A surface crowded with charged and polar side chains is awkward to bind, because every group an antibody covers gives up water and needs a partner in return. The site on this YCII-related domain-containing protein posed that problem, with glutamates, arginines, a lysine and glutamines spread over helices and adjoining loops. The binder was an antibody Fv, and all its structures and binding outcomes were computed predictions, with nothing measured.

Target: MKHLHTALLLVLPSLAIAQRTFDVTIADSTYHMKQYWFVLYTTGPDTTQLDSSTSADLLKAHLAHQGEQAKRGLIQVGGPFGDKSNWRGLLLYDCETKEEVEGYLRQDPFVQRGKLAYDIHPWYGAIGTVLRYRGSTSALPSIMRS

Starting Fv: VH: QVQLQESGPGLVKPSETLSLTCTVSGFSISKYDWHWVRQAPGKGLEWLGVIFRSGDKNYNTPFTSRLTISVDTSKNQFSLKLSSVTAADTAVYYCARETSLTFDHWGQGTLVTVSS VL: EIVLTQSPDFQSVTPKEKVTITCRASQSVSFGLHWYQQKPDQSPKLLIKHADEPESGIPSRFSGSGSGTDFTLTINSLEAEDAATYYCQQTFEIPLTFGQGTKLEIK

Folding the sequences together gives this model.
């Protein structure tokens, strides 16, 4: 790499890939950065309309699954998107590997039924900068319908 | 190299407390979930309980009043206490690491005999 | 609690033969079913995770299949070192449970 201004960026991403934590100092403040797993829930391949009781049962099971993962300290942030798109919700996981996260997502009743799909990406955030209340799982109560 | 090693007394008297420690090397205990499993001689595997990385715990139903699982992050250890033991508690006790709902690392096991 | 019933309990098998072990759950466990191998006087070893994903370093002769209530572990060409007891385990709900085990011996 011969681009000095790009070389710093390339070194930082390579170092971040090898390390899940690093510090950034801005003025007198030090921010302890940590790599999380950002999960984007999207509309899944099963477009079959479900009756209201089946939808309610799946939603309840989905929320129970999310709540258990939050209780275990896996899910740190979660919630549905408020607009109309194939983007259904997000989750932030505090886990060591993408493969670990995928194992948990495969157990989600909506994923099992094909109603949700997911994408998993490494996301870097400052430790202690959280938007959600600890221990809560943001519900996706209208993922399947409005 | 990840290693789990159970330690504790191999002989416990009836009505007393069985106490075991699992020492973890190669990984930080705070990043995973930790289980105890036992196996009575000639029998199958029985799940006892878990301590999650959050500090929350779940115990198998028969053990809810007798079992305590705890963690000491400064020593990279977690432990098991089973009170009021009987001969039925004689078993090989394993500690195990969980990631993604699977037990990918196990200790070598330690036999605990409950006998007068 | 979810009961896992393995079949057979015991099988004496010839090297190079195909071996099939089944595990049936008393209710759906989706893909939350895993397989362990336990050789005599050893701790269990993870073989297959999430019904059909071999753990890293597991020989290719081992495979898993199934979902819901019916699962299969297959050893396509048995080797002498495969003499062991095999357990299925569900992690779909607490309490976590194991099957009763299937013991394979070499003829």
């Amino acid at each position: 790499m011969k681009h000095l201004h790009t070389a710093l960026l390339l070194v930082l991403p390579s170092l971040a890939i090898a390390q899940r934590t690093f510090d950034v100092t801005i003025a007198d403040s030090t921010y302890h950065m940590k790599q999380y797993w950002f999960v984007l829930y999207t509309t899944g391949p099963d477009t079959t309309q479900l009756d209201s009781s089946t939808s309610a049962d799946l939603l309840k099971a989905h929320l129970a699954h999310q709540g258990e993962q939050a209780k275990r300290g896996l899910i740190q942030v979660g919630g549905p998107f408020g607009d109309k798109s194939n983007w259904r919700g997000l989750l932030l996981y505090d886990c060591e590997t993408k493969e670990e996260v995928e194992g948990y997502l495969r157990q989600d009743p909506f994923v099992q039924r094909g109603k949700l799909a997911y994408d998993i990406h490494p996301w870097y955030g400052a430790i202690g900068t959280v938007l959600r209340y600890r221990g809560s799982t943001s519900a996706l109560p209208s993922i399947m319908r409005s | 190299q990840v290693q789990l090693q159970e330690s504790g007394p191999g002989l416990v008297k009836p009505s007393e407390t069985l106490s075991l420690t699992c020492t973890v090397s190669g990984f930080s205990i705070s990043k995973y979930d930790w289980h105890w499993v036992r196996q009575a001689p000639g029998k199958g595997l029985e799940w006892l309980g878990v301590i999650f990385r959050s500090g929350d715990k779940n115990y198998n139903t028969p053990f809810t009043s007798r079992l305590t699982i705890s963690v000491d992050t400064s020593k990279n250890q977690f432990s098991l206490k089973l009170s009021s033991v009987t001969a039925a508690d004689t078993a090989v006790y394993y500690c195990a690491r969980e990631t993604s709902l699977t037990f990918d690392h196990w200790g070598q096991g330690t036999l605990v005999t409950v006998s007068s | 609690e979810i009961v896992l019933t393995q079949s057979p309990d015991f099988q004496s098998v010839t090297p190079k033969e195909k071996v099939t072990i089944t595990c049936r759950a008393s209710q759906s466990v989706s893909f939350g079913l895993h397989w362990y191998q336990q050789k005599p006087d050893q701790s269990p070893k993870l073989l297959i995770k999430h019904a059909d994903e071999p753990e890293s370093g597991i020989p290719s002769r081992f495979s898993g299949s199934g979902s819901g209530t019916d699962f299969t572990l297959t050893i396509n060409s048995l080797e002498a070192e495969d003499a062991a007891t095999y357990y299925c385990q569900q992690t779909f709900e607490i309490p976590l449970t194991f099957g009763q085990g299937t013991k394979l011996e070499i003829k």

Numbering is sequential along each chain. Antibody residues are marked heavy-chain or light-chain, and the rest belong to the target. Each variant was made from the best design so far, the template.

The first variant, heavy-chain Lys31→Asp with light-chain Ser30→Val, came out far behind the starting Fv in the prediction. Heavy-chain Lys31 had formed a salt bridge with target Glu96, despite lying near Arg20, and light-chain Ser30 had hydrogen-bonded to Gln112. The variant could not be placed reliably. Setting an acid against Glu96 and removing a bonding hydroxyl could each have contributed.

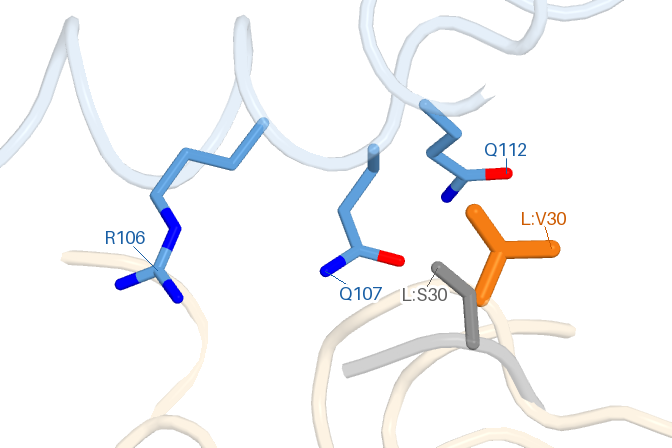
Light-chain Ser30→Val, overlaid on the template's pose, with the old side chain gray, the new one orange and target Arg106, Gln107 and Gln112 blue. In every panel, a dashed line is a polar contact in that particular model; the discussion ignores those that don't recur across predictions.

Heavy-chain Phe52→Tyr came out ahead and became the template. Both rings rested against target Arg72, so the contacts did not explain the gain. Tyrosine keeps the aromatic face and adds a hydroxyl, which may have suited such polar surroundings.

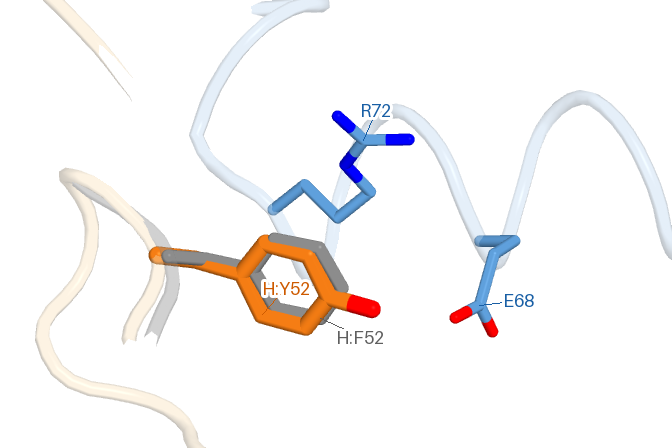
Heavy-chain Phe52→Tyr beside target Glu68 and Arg72.

Pairing heavy-chain Ser100→Phe with light-chain Phe31→Leu put the next variant far behind. Heavy-chain Ser100, in CDR-H3, had hydrogen-bonded to the backbone of target Glu100 and Gly103, while light-chain Phe31 had only grazed Arg106, Gln107 and Gln112. No dependable complex emerged. A phenyl ring seems a poor substitute for a hydroxyl so close to a helix, though the two mutations were not separated.

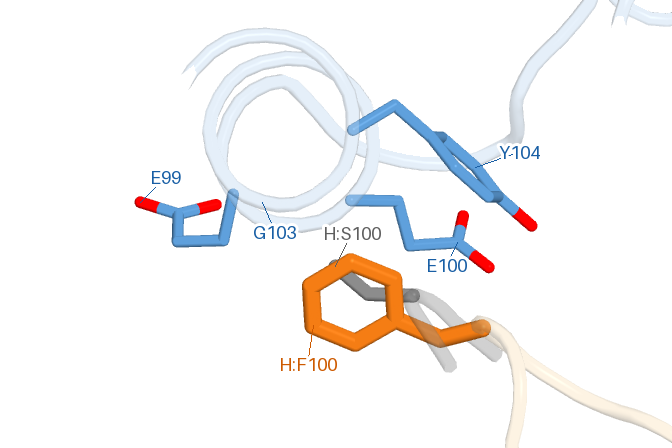
Heavy-chain Ser100→Phe with target Glu99, Glu100, Gly103 and Tyr104.

With heavy-chain Ser28→Pro and Thr99→Arg, the Fv came out ahead in the prediction, and both mutations were carried forward. The CDR-H3 threonine had scarcely reached target Glu100 and Tyr104, whereas the arginine formed salt bridges with Glu99 and Glu100 and a hydrogen bond to Thr97. Elsewhere, heavy-chain Arg53 lost its bridge to Glu100 and heavy-chain Asn58 gained a hydrogen bond to Lys71. A positive charge at this acidic patch was the likelier source of the gain. Heavy-chain position 28 made no lasting contact in either form, although proline might have stiffened CDR-H1.

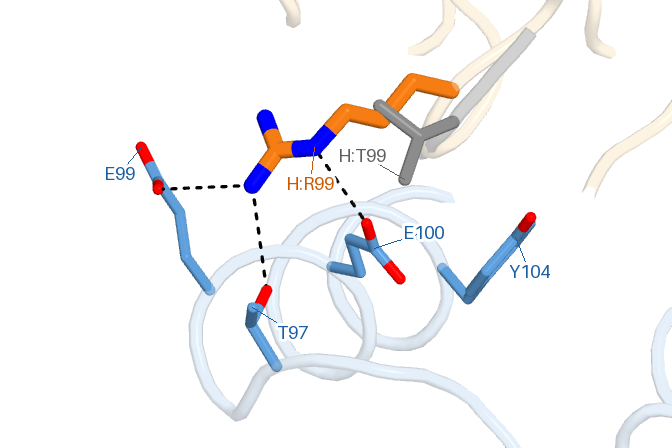
Heavy-chain Thr99→Arg among target Thr97, Glu99, Glu100 and Tyr104.

Heavy-chain Asp56→Thr and Leu101→Ile, together with light-chain Ser30→Val, fell far behind. In the template, heavy-chain Asp56 lay against Lys71, heavy-chain Leu101 covered Tyr104 and Gln107, and light-chain Ser30 now hydrogen-bonded to the backbone of Arg106 and Gln107. The variant's position on the target was uncertain. All three replacements branch at the beta carbon, which may have crowded these contacts, and valine offers no hydroxyl.

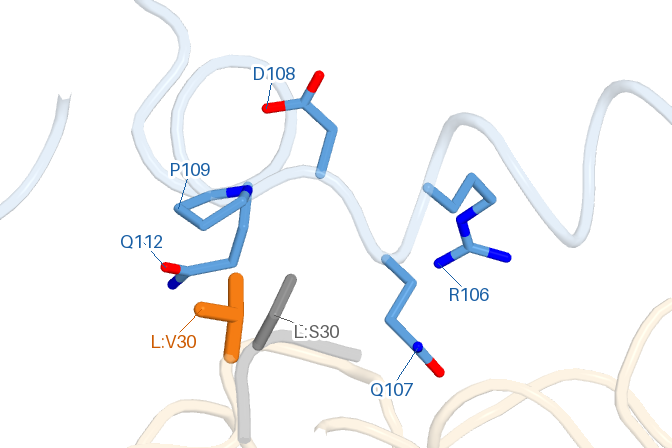
Light-chain Ser30→Val, overlaid on the template's pose, near target Arg106, Gln107, Pro109 and Gln112.

The prediction placed light-chain Glu53→Asp plus Phe92→Leu far behind the template. In CDR-L2, the glutamate had formed a salt bridge with target Arg106, which aspartate, one methylene shorter, hardly reached. In CDR-L3, the phenylalanine had leaned on Gln107 and Pro109, while leucine found no consistent partner. The backbone bonds made by light-chain Ser30 went too, suggesting that shorter side chains had loosened this edge of the interface.

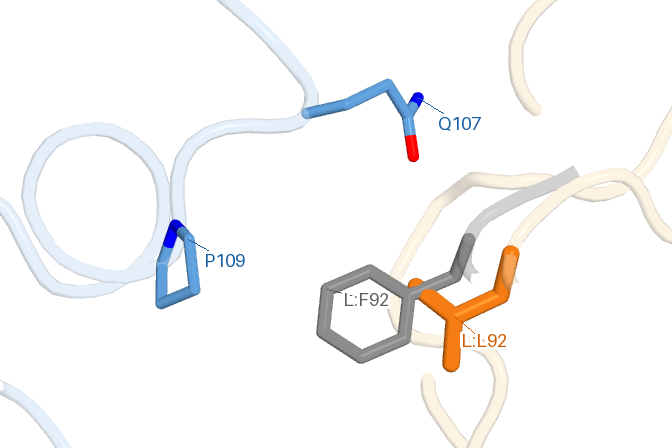
Light-chain Phe92→Leu with target Gln107 and Pro109.

A variant combining heavy-chain Leu101→Phe with light-chain His50→Glu and Glu53→Asp came out far behind. The new phenylalanine kept the leucine's partners, Tyr104 and Gln107. Light-chain position 50 traded packing against Gly103 for a salt bridge to Arg106, while light-chain Asp53 again fell short of that arginine and heavy-chain Arg99 lost its bridge to Glu100. Supplying Arg106 with a different acid was apparently not enough to offset the other changes.

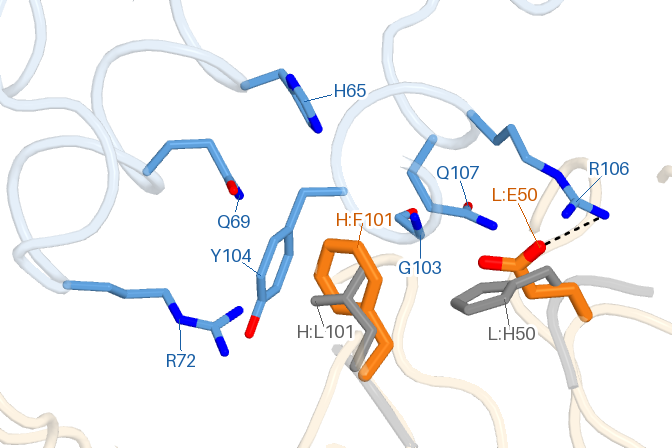
Heavy-chain Leu101→Phe and light-chain His50→Glu amid target residues including Gly103, Tyr104, Arg106 and Gln107.

Heavy-chain Glu98→Asp and Thr102→Ala with light-chain Phe92→Tyr came out ahead, and all three entered the template. Here the shorter acid kept its salt bridge, to target Arg72. Heavy-chain position 102 had no regular contact before or after, and light-chain Tyr92 stayed against Gln107 while letting go of Pro109. Further off, heavy-chain Tyr52 gained packing against Glu68 and Lys71, and heavy-chain Phe27 against Glu96. The Fv may have seated itself better overall, but no single mutation could be credited.

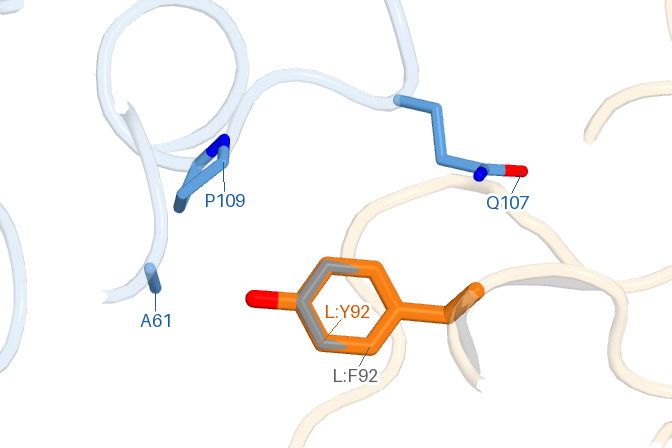
Light-chain Phe92→Tyr with target Ala61, Gln107 and Pro109.

Light-chain Gly32→Glu, on its own, finished far behind in the prediction. The CDR-L1 glycine had just brushed target Gln107, and with glutamate there the Fv had no convincing placement. There was probably little room for a side chain, particularly one whose charge needed water or a partner.

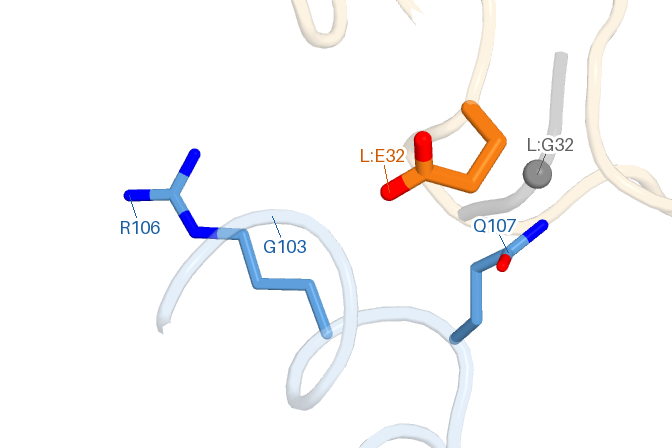
Light-chain Gly32→Glu near target Gly103, Arg106 and Gln107.

Light-chain Gly32→His, accompanied by light-chain Glu53→Asp, also came out far behind. The template had a glancing contact with Gln107 and a salt bridge to Arg106 at these positions, but the variant's pose was too uncertain to compare. The result fitted a lack of space at the glycine, although the shortened acid may have shared the blame.

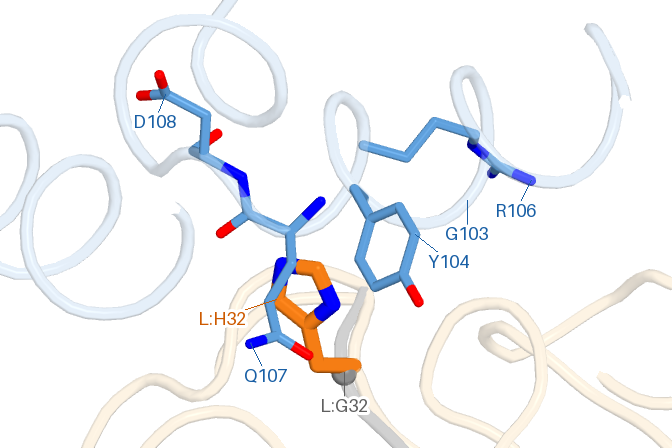
Light-chain Gly32→His, overlaid on the template's pose, with target Gly103, Tyr104, Arg106, Gln107 and Asp108.

Heavy-chain Asp56→Ser and light-chain Tyr92→Arg left the Fv far behind. The serine preserved the packing against target Lys71 and even added a hydrogen bond to its backbone. The arginine, however, only skimmed Gln107, where the tyrosine had rested, and heavy-chain Tyr52 no longer packed against Glu68 and Lys71. The lost aromatic packing plausibly outweighed the added polar contacts.

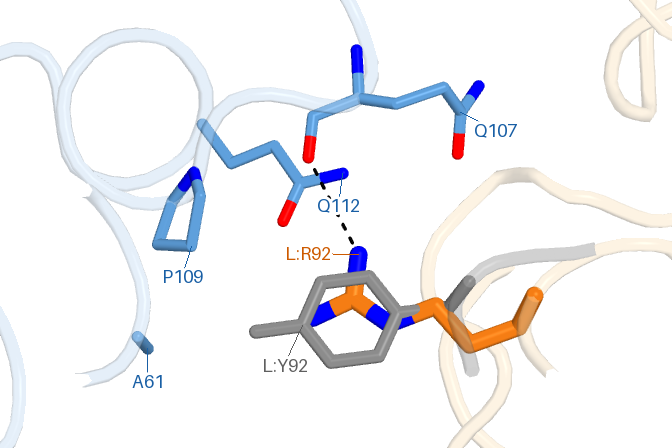
Light-chain Tyr92→Arg with target Ala61, Gln107, Pro109 and Gln112.

When heavy-chain Ser100→Phe was paired with light-chain Tyr92→Leu, the variant came out far behind. The phenylalanine lay across Glu100, Gly103 and Tyr104 but could not make the serine's hydrogen bond to the Glu100 backbone, and heavy-chain Tyr32 lost its hold on Glu100 as well. The leucine touched Ala61 in place of Gln107. Extra nonpolar surface seemed a poor exchange for those contacts, whichever mutation cost more.

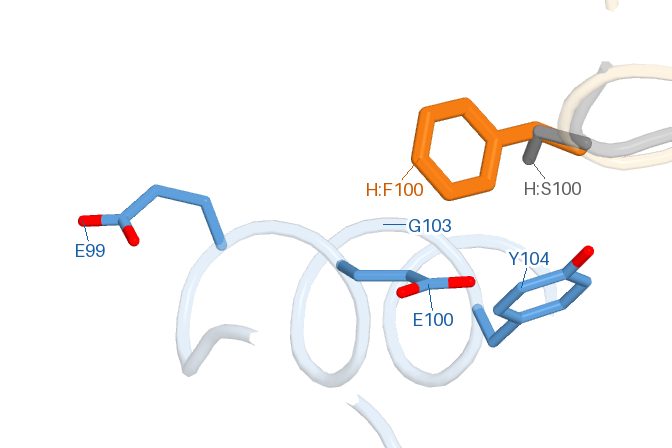
Heavy-chain Ser100→Phe, with the template overlaid on the variant's pose, beside target Glu99, Glu100, Gly103 and Tyr104.

Two CDR-H2 mutations, heavy-chain Tyr52→Phe and Ser54→Asp, landed far behind in the prediction. In the template, the tyrosine hydrogen-bonded to target Glu68, and the serine bonded to the backbone of Lys71 while its main chain paired with that of Arg72. The variant gave no trustworthy pose. It lacked both hydroxyls, and aspartate, which normally cannot donate a side-chain hydrogen bond, was probably ill suited to the backbone carbonyls there.

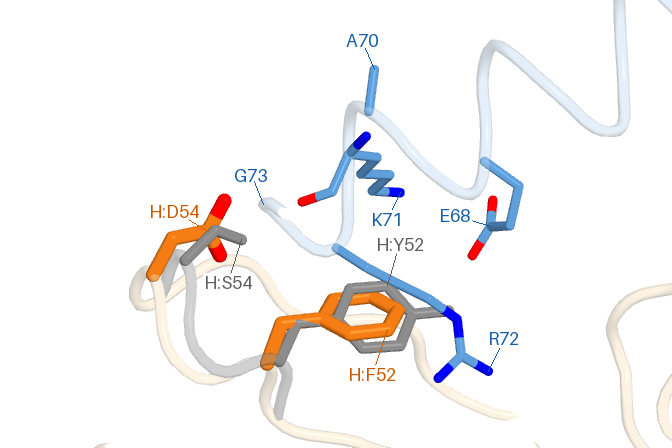
Heavy-chain Tyr52→Phe and Ser54→Asp, overlaid on the template's pose, near target Glu68, Lys71, Arg72 and Gly73.

Light-chain Ser30→Val with light-chain Tyr92→Ile came out behind by a wide margin. Valine still sat against Gln107 and Gln112 but gave up the hydrogen bonds to the backbone of Arg106 and Gln107. Isoleucine retained only a trace of the tyrosine's contact with Gln107. Both mutations thus took something from the same glutamine, which may explain the size of the drop.

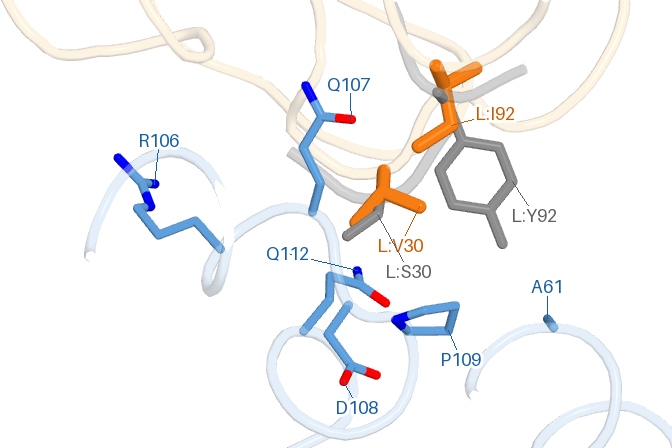
Light-chain Ser30→Val and Tyr92→Ile with target residues including Arg106, Gln107, Pro109 and Gln112.

The single mutation heavy-chain Ser54→Tyr ended far behind the template. The tyrosine reached target Gly73 and hydrogen-bonded to Asp94, but the serine's bonds to the backbone of Lys71 and Arg72 were gone. Heavy-chain Phe27 and Tyr32 also lost their contacts with Glu96 and Glu100, respectively. The larger residue appeared to disturb a close fit that extended to the neighbouring loop.

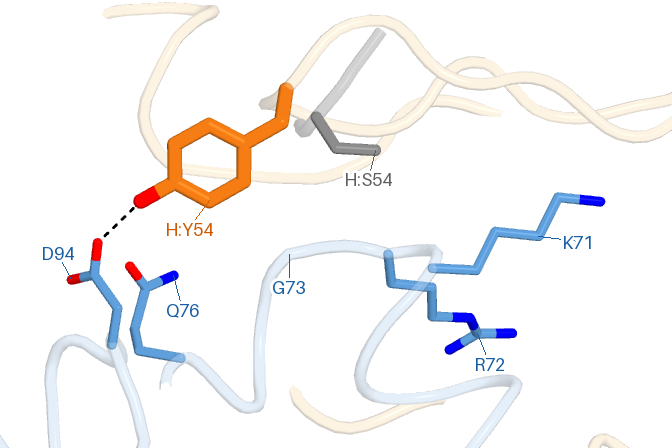
Heavy-chain Ser54→Tyr among target Lys71, Arg72, Gly73, Gln76 and Asp94.

Light-chain Ile94→Leu came out about level in the prediction, and the template was kept. Either side chain only grazed target Glu68, so this CDR-L3 position was probably too peripheral for an exchange of isomers to matter.

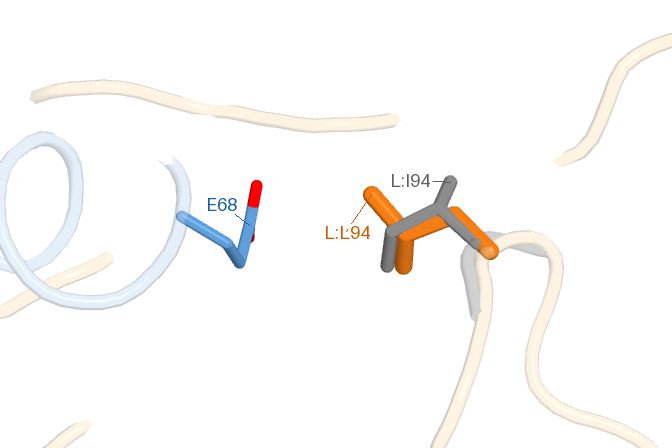
Light-chain Ile94→Leu beside target Glu68.

The best design overall therefore carried heavy-chain Ser28→Pro, Phe52→Tyr, Glu98→Asp, Thr99→Arg and Thr102→Ala, along with light-chain Phe92→Tyr. It came out far ahead of the starting Fv in the prediction, with a confidently modelled interface.

Final Fv: VH: QVQLQESGPGLVKPSETLSLTCTVSGFPISKYDWHWVRQAPGKGLEWLGVIYRSGDKNYNTPFTSRLTISVDTSKNQFSLKLSSVTAADTAVYYCARDRSLAFDHWGQGTLVTVSS VL: EIVLTQSPDFQSVTPKEKVTITCRASQSVSFGLHWYQQKPDQSPKLLIKHADEPESGIPSRFSGSGSGTDFTLTINSLEAEDAATYYCQQTYEIPLTFGQGTKLEIK

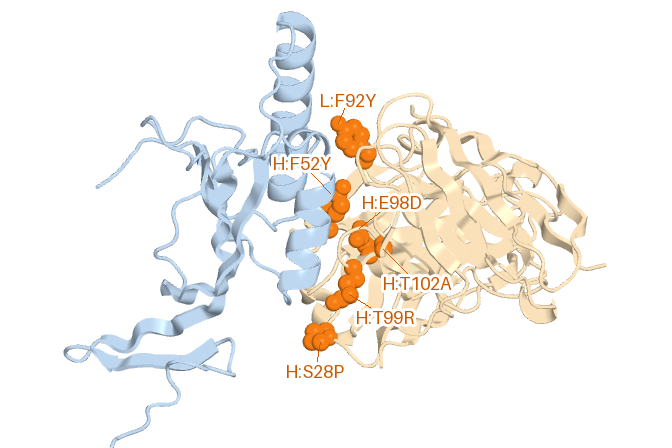
The whole final complex, with the target pale blue, the Fv pale orange and side chains that differ from the start as orange spheres.

Against this target, the predictions favored a binder that answered each charged patch with an opposite charge. Heavy-chain Asp33 and Asp98 met target Arg72, heavy-chain Lys31 met Glu96, heavy-chain Arg99 met Glu100, and light-chain Asp52 and Glu53 met Arg106. Where the loops came close to the target's backbone, the preference was for small hydrogen-bond donors, namely serine at heavy-chain 54 and 100 and at light-chain 30. Packing came from heavy-chain Tyr52 over Glu68, Lys71 and Arg72, from heavy-chain Leu101 over Tyr104 and Gln107, and from an aromatic ring at light-chain 92 against Gln107.

The clearest things to avoid, each tested alone, were glutamate in place of light-chain Gly32 and tyrosine in place of heavy-chain Ser54. The predictions also disfavored every variant with valine at light-chain 30, aspartate at light-chain 53, a nonaromatic residue at light-chain 92 or phenylalanine at heavy-chain 100, although those always came with other mutations. On the whole, they favored charged side chains long enough to reach their partners, tyrosines where a ring met polar groups, and small residues wherever the fit was close.